Nanobody design against a poly(3-hydroxybutyrate) depolymerase

The target is a gammaproteobacterial protein listed as a poly(3-hydroxybutyrate) depolymerase, possibly a single domain of it. Its site spans helices, strands and loops, with charged residues bordering a hydrophobic patch.

Target sequence: MSRIQIHRAHAMDHEHALRVADELAREMTAHYDFEWHWEGERLKLRRTGLKGEVAVNPQDIGVDLELGMMLRPFKGRIEQEVVRQLEAILKRHS

Starting nanobody: QVQLQESGGGLVQAGGSLRLSCAASGNTRGIFAMGWYRQAPGKEREFVAAITTNGFTAYADSVKGRFTISRDNAKNTVYLQMNSLKPEDTAVYYCASDDGTYWGQGTQVTVSS

This is the structural model for those sequences.
């Protein structure tokens, strides 16, 4: 499996950081038609061939994606898009 | 369950063209990406081309400029237009889904010199 791991620092309080993670998930859903669900304070996607997690930590937000066989050719595009969206969202909430 | 059905393979002379089709049926709601892999005798299955529902495409270097993948979302069908075919394109071409869980039965493409 190919893996994408992204971390970006934040100085938001916890509730604000959770809203940022939710916003990121909604942007990702709009582009890829994926379902995300909350498991505690982690936002998860589980399906055959793709696993994802957005973790809200006190000092950063982490995105972890594991790509199956059919999505490996798109790894760079997916990574670039997640970085762009996360950075744009964090800038709006800074 | 999802079923993938390939068609359009056959025998063609070098320099010729073929168009492969792959129709997806069944519970297709979760399919995000579809594409083509191929396997020649004695070789490992190799990536050829893939397309996402939102239109992103990817190609193996060996087929860029000669092959074009496209998708009809309304029909859940993916097409591979193969131009300027070479004997080294001879293989069984398999349609595959997002996670590699669903594969078609394969369609033979034979390119003669």
């Amino acid at each position: 499996m190919s893996r994408i791991q992204i971390h970006r620092a934040h100085a938001m309080d916890h509730e604000h950081a959770l809203r940022v993670a939710d916003e990121l998930a909604r942007e990702m859903t709009a582009h890829y038609d994926f379902e995300w669900h909350w498991e505690g304070e982690r936002l998860k996607l589980r399906r055959t061939g793709l696993k994802g997690e957005v973790a809200v930590n006190p000092q950063d937000i982490g995105v972890d994606l594991e790509l199956g066989m059919m999505l490996r050719p798109f790894k760079g595009r997916i990574e670039q898009e997640v970085v762009r969206q996360l950075e744009a969202i964090l800038k709006r909430h800074s | 369950q999802v079923q993938l059905q390939e068609s359009g393979g056959g025998l063609v002379q070098a320099g010729g063209s073929l168009r492969l089709s792959c129709a997806a049926s069944g519970n297709t709601r979760g399919i995000f990406a579809m594409g083509w892999y191929r396997q020649a005798p004695g070789k490992e299955r190799e990536f050829v081309a893939a397309i996402t529902t939102n239109g992103f495409t990817a190609y193996a270097d060996s087929v860029k400029g000669r092959f074009t993948i496209s998708r009809d979302n309304a029909k859940n069908t993916v097409y591979l237009q193969m131009n300027s075919l070479k004997p080294e394109d001879t293989a069984v071409y398999y349609c595959a889904s997002d996670d590699g869980t669903y594969w078609g039965q394969g369609t033979q493409v034979t390119v003669s010199s």

All structures and effects came from computational prediction, with nothing measured. Numbering runs sequentially along each chain, without an antibody scheme.

At the start, the binder's CDR2 covered target P73 and F74, and its framework supported target M69, M70 and P73. In CDR1, binder F32 lay against target Y32, F34 and L71, while D98 in CDR3 formed a salt bridge with target R47. Each design was built from and compared with the best so far, called the reference.

Design 1. T57S/A58W ranked worse. In CDR2, the backbone of T57 had hydrogen-bonded to target R77, and A58 had sat against target P73 and F74. Tryptophan may have been too bulky for that spot, but the variant could not be placed reliably enough to tell.

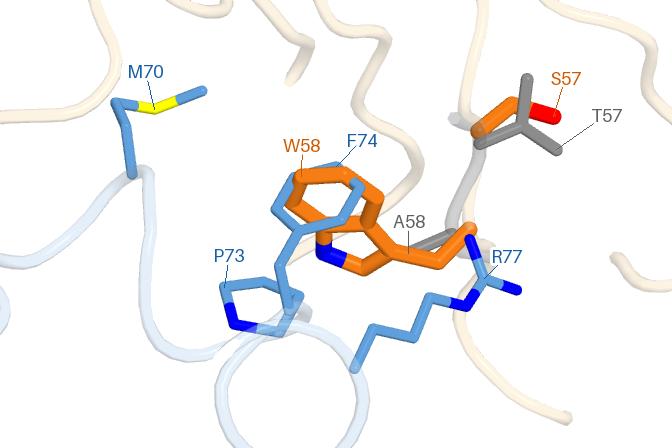
A58W and T57S laid onto the earlier pose near target P73, F74 and R77, with old side chains gray, new ones orange and target residues blue. Each close-up shows one of several predicted models, with close polar atoms joined by dashes; the text follows the consensus of the predictions, so the two can differ.

Design 2. G30L/I51V scored level with the reference, which stayed unchanged. Leucine in CDR1 kept glycine's backbone hydrogen bond to target R47 and added nothing. Valine in CDR2, like isoleucine, only grazed target F74.

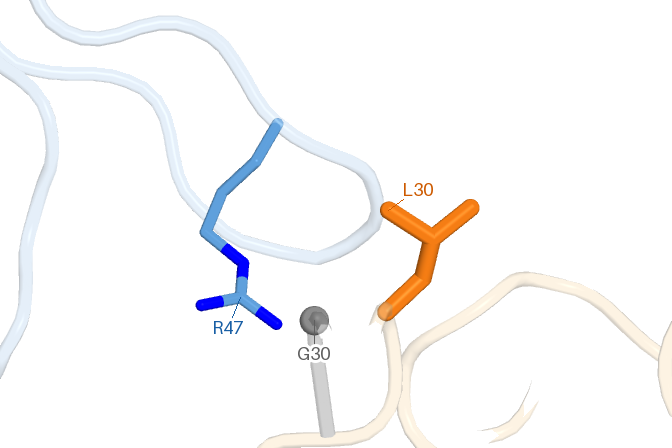
G30L beside target R47.

Design 3. F32I/D98E ranked better and became the reference. The smaller isoleucine kept target L71 and traded target Y32 and F34 for R47, while E98 lost the salt bridge to R47. Binder Y37 left target M70, but the unchanged binder D99 settled against target G68 and M69, hydrogen-bonding to the M69 backbone. That reseating of CDR3 may explain the gain, though neither swap was tested alone.

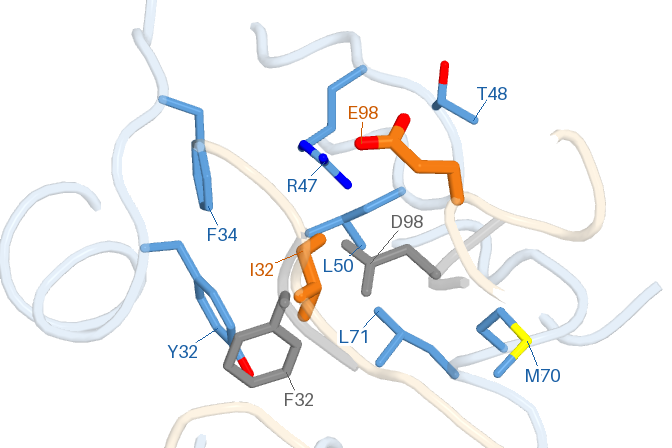
F32I and D98E among target Y32, F34, R47, T48, M70 and L71.

Design 4. N54F/F56I/A96T scored below the reference. In CDR2, F54 pressed on target H31 and Y32, which asparagine had only brushed, and I56 kept contact with target F74 and R77. T96 in CDR3 reached target M70, and binder T57 regained its bond to target R77. These added contacts did not explain the decline.

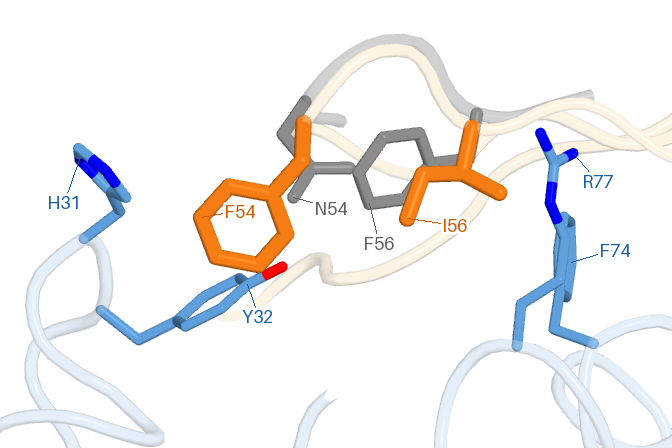
F56I and N54F near target H31, Y32, F74 and R77.

Design 5. G30E/I32Y/D99S was expected to hurt. E30 lacked the backbone bond to target R47, and the new tyrosine traded R47 for target Y32. Binder D99 had nestled against target T48, G49, G68 and M69, hydrogen-bonding to the M69 and M70 backbone, whereas serine scarcely reached G49. Losing that anchor was a plausible cause.

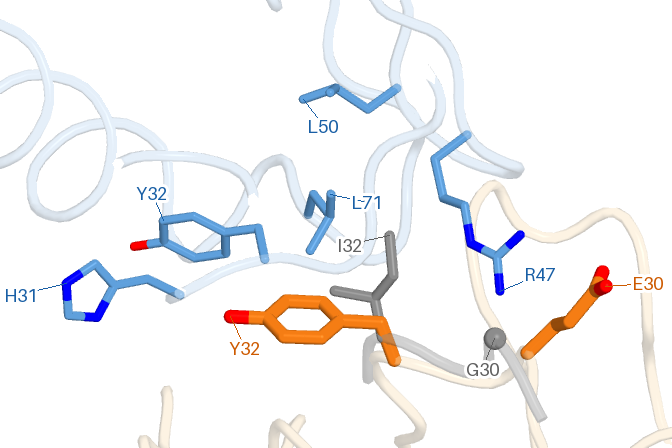
I32Y and G30E near target Y32, R47 and L71.

Design 6. G30R/T52L/N54H/F56Y ranked far better and took over as the reference. R30 kept the backbone bond to target R47 and, despite lying near that like charge, formed salt bridges with target D33 and E35 and a hydrogen bond to the D33 backbone. In CDR2, L52 extended hydrophobic contact from target F74 to L71. H54 rested on target H31 and Y32, hydrogen-bonding to the latter, and Y56 stayed against target F74 and R77. Charge pairing and fuller packing probably both contributed, but their shares could not be separated.

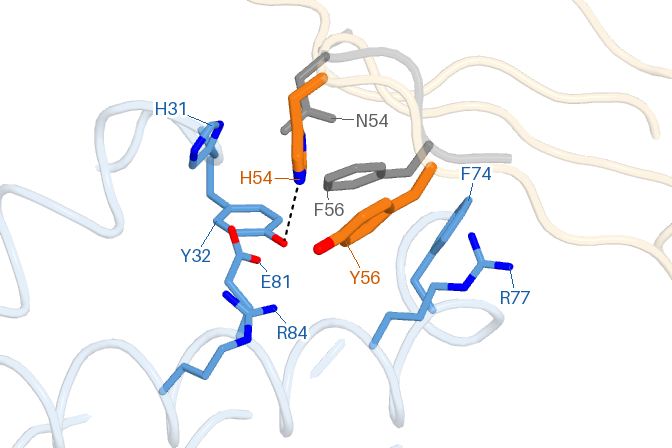
F56Y and N54H near target H31, Y32, F74, R77 and E81.

Design 7. I51M/L52S scored far below the reference and gave no dependable pose. I51 had been peripheral, whereas L52 had covered target L71 and F74. Putting a small polar serine against those hydrophobic side chains was the likelier problem.

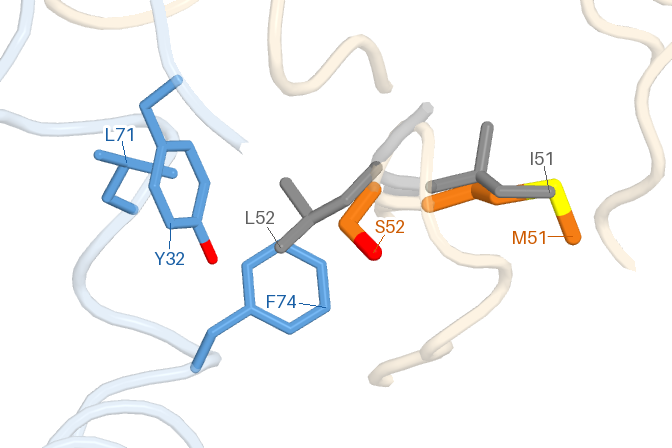
L52S and I51M near target Y32, L71 and F74.

Design 8. A33W/H54Y/A58W/D99F ranked far worse, and its placement was uncertain. Large rings replaced the alanines facing target M70 (binder A33, in CDR1) and target P73 and F74 (binder A58). The hydrogen-bonding H54 and D99 were replaced too, so crowding and lost polar contacts were both possible causes.

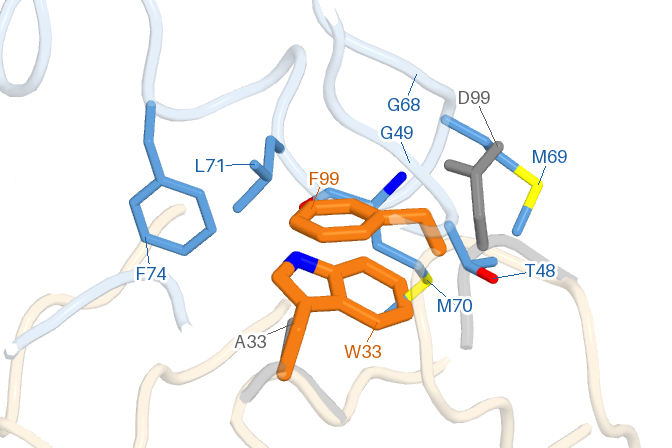
D99F and A33W laid onto the earlier pose near target G68, M69, M70 and L71.

Design 9. R30L/I51A/L52M/A96L was expected to hurt badly. L30 retained the backbone bond to target R47 but could not pair with target D33 and E35, and M52 held target F74 without L71. A51 remained peripheral. L96 gained target M70, while binder A33, H54 and A58 each lost some packing. Leucine at 30 had matched glycine in design 2, so any cost there probably reflected the missing arginine.

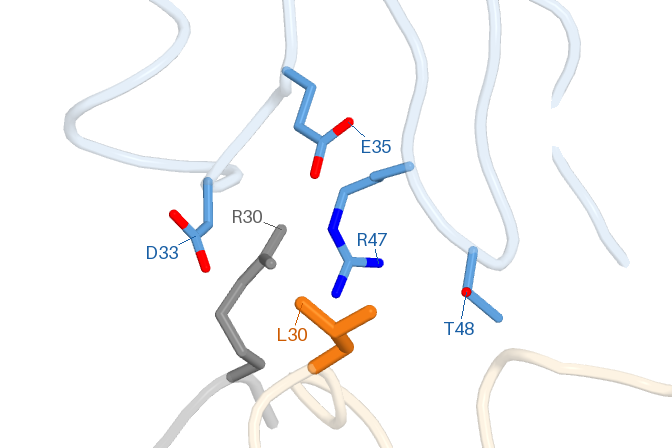
R30L near target D33, E35 and R47.

Design 10. L52R/Y56K/T57L/D99S fell far below the reference. R52 gained a salt bridge to target E81 but left L71. K56 gave up tyrosine's close fit against target F74 and R77, L57 lacked the backbone bond to R77, and S99 again lost the hold on the target backbone at M69 and M70. Binder H54 also loosened from target H31 and Y32. The new charge pair apparently could not offset these losses.

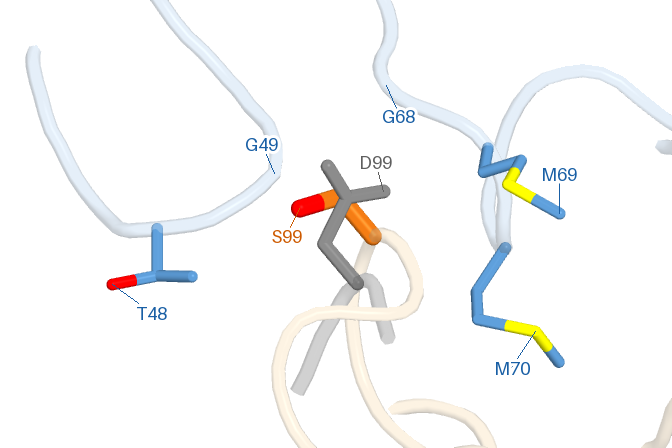
D99S near target T48, G49, G68, M69 and M70.

Design 11. R30H/L52F/H54I ranked far worse, with no trustworthy model of the complex. Histidine is shorter than arginine and mostly neutral, making it a poor substitute beside target D33 and E35. Isoleucine could not reproduce H54's hydrogen bond to target Y32, and phenylalanine added bulk beside target L71 and F74. Any of these could have mattered.

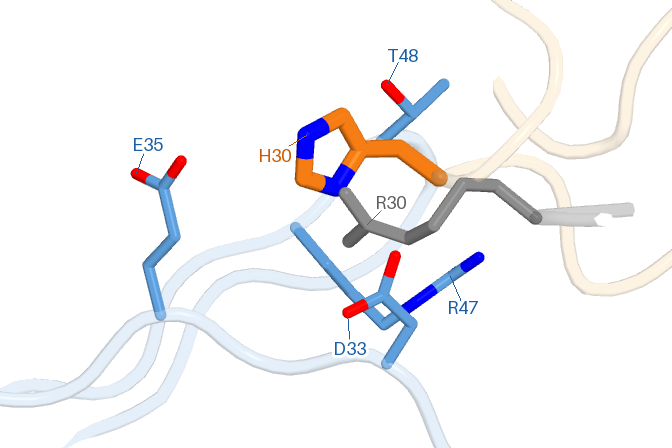
R30H near target D33, E35 and R47.

Design 12. I32Y/L52T/H54R scored far below the reference. The new tyrosine added contact with target F34 and a hydrogen bond to the backbone of target Y32. However, T52 lost target L71, and R54 left target Y32 to bond with the target A30 backbone. Binder R30, A33 and T57 also shed contacts, suggesting that a richer fit in one place came with a poorer fit around it.

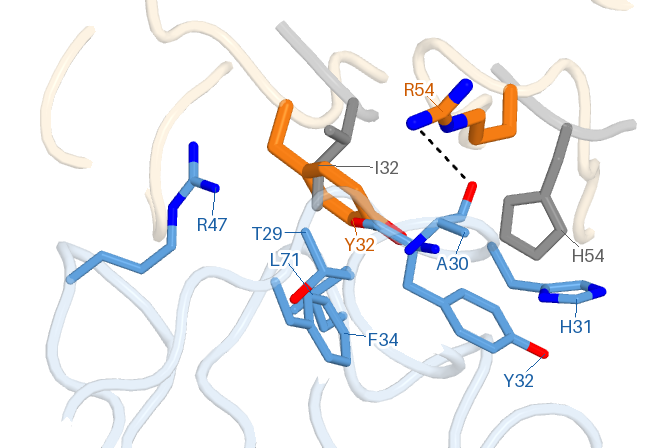
I32Y and H54R near target A30, H31, Y32, F34 and L71.

Design 13. A33S/L52A/E98Q ranked far worse and could not be positioned with confidence. In the reference, E98 had formed a salt bridge with target R47, which neutral glutamine cannot do. The other swaps put a hydroxyl beside target M70 and shortened the side chain covering target L71 and F74, both plausible costs on a hydrophobic surface.

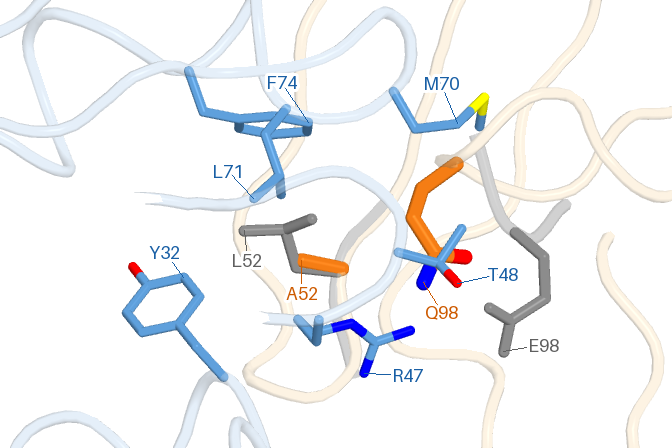
E98Q and L52A laid onto the earlier pose near target R47, L71 and F74.

Design 14. I32V/G35E/L52M/G100I was expected to hurt greatly, and its pose was unresolved. Binder G35 in CDR1 and G100 in CDR3 had sat just off target M70, perhaps with little room for side chains. The other swaps altered residues that had both touched target L71, so the cause remained open.

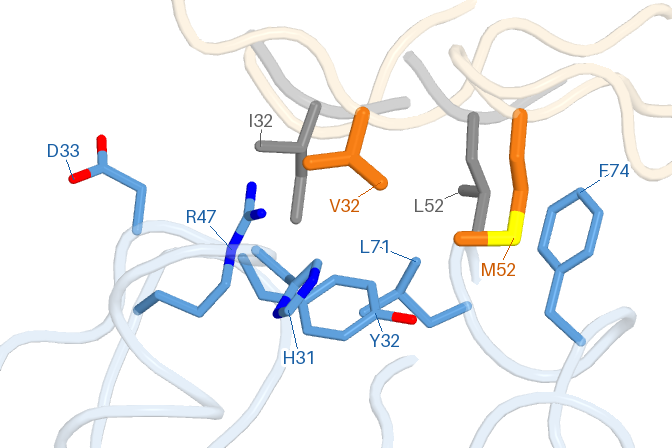
I32V and L52M near target Y32, R47, L71 and F74.

Design 15. A33V/T53R/T101D scored above the reference and replaced it. Valine reached target L71 as well as M70, a modest enlargement suited to that hydrophobic patch. D101 in CDR3 turned a glancing contact with target T48 into a hydrogen bond, while R53 in CDR2 only skimmed target A30, H31 and D33. Binder A96 and E98 gained contact with target M70 and T48, respectively. Binder Y37, L52 and T57 lost their respective contacts with target M70, L71 and R77. V33 and D101 looked the likeliest contributors, though neither was isolated.

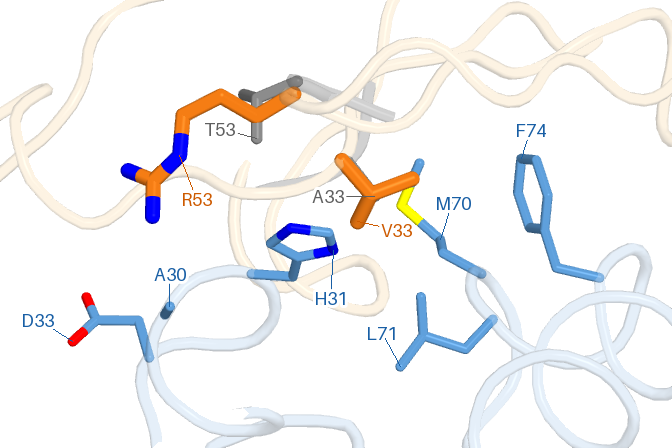
A33V and T53R near target H31, D33, M70 and L71.

Design 16. R30W/R53Y/T57R ranked far worse. Tryptophan still lay against target D33 but lost the salt bridge and hydrogen bond to it. Y53 found no stable partner, and R57 stayed marginal. In CDR3, D99 loosened from target M69 and M70, and D101 lost target T48. The result again suggested that bulk could not replace arginine's charge at 30.

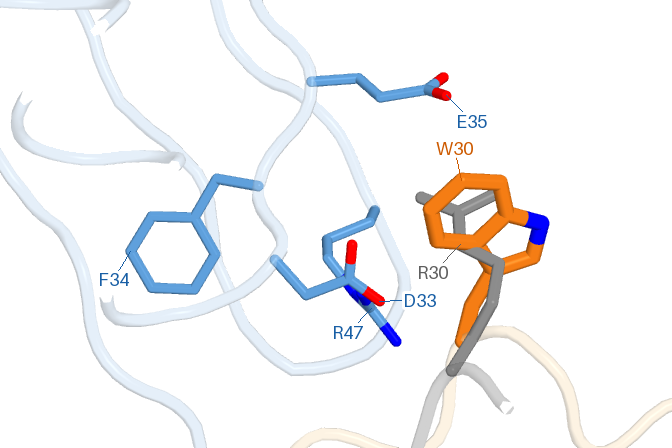
R30W near target D33, E35 and R47.

Design 17. V33Y/M34L/G35D/G100A scored far below the reference, with no reliable pose. All these positions lay near target M70. Tyrosine may have overfilled the space that valine occupied, and aspartate brought a charge toward a hydrophobic side chain.

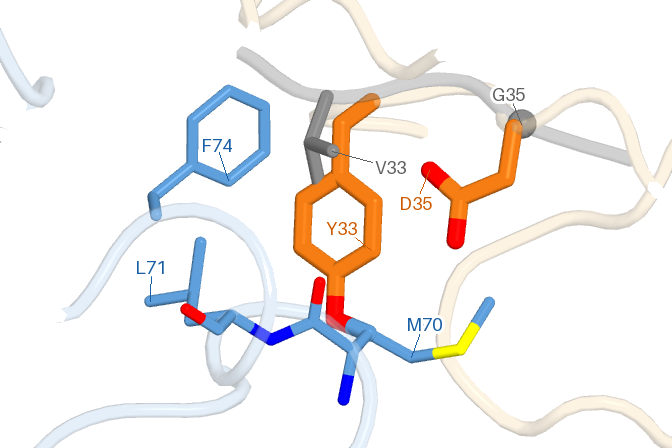
V33Y and G35D near target M70, L71 and F74.

Design 15 was the best overall, ranking far better than the start with a confidently predicted interface. It carried G30R/F32I/A33V/T52L/T53R/N54H/F56Y/D98E/T101D.

Final nanobody: QVQLQESGGGLVQAGGSLRLSCAASGNTRRIIVMGWYRQAPGKEREFVAAILRHGYTAYADSVKGRFTISRDNAKNTVYLQMNSLKPEDTAVYYCASEDGDYWGQGTQVTVSS

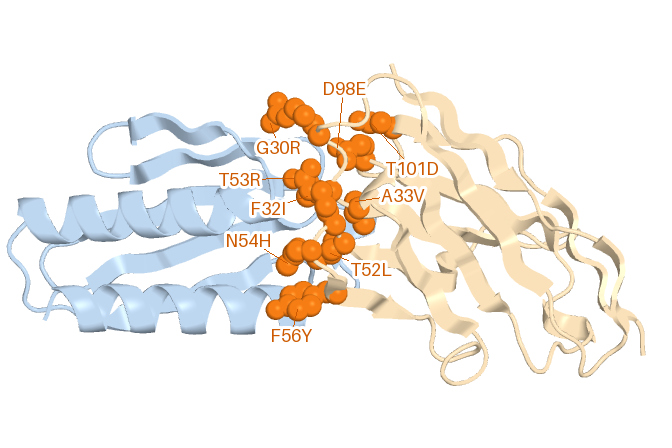
The final complex, with the target pale blue, the binder pale orange and side chains that differ from the start as orange spheres.

The predictions favored compact hydrophobic side chains at the center of this site: binder I32 against target Y32 and R47, V33 against target M70 and L71, and L52 against target F74. Binder A50, Y56 and A58 completed the cover of target F74, while framework Y37, F47 and W103 supported target M69 and P73. Around the rim, the preference was for matched polar partners: binder R30 with target D33, H54 with target Y32 and E81, E98 with target R47, D99 with the target backbone at M69 and M70, and D101 with target T48.

The predictions disfavored designs that replaced binder R30, L52 or D99, put large rings at 33 or 58, returned an aromatic to 32, or filled the glycines at 35 and 100. Every design combined several swaps, so these preferences are inferences from combinations.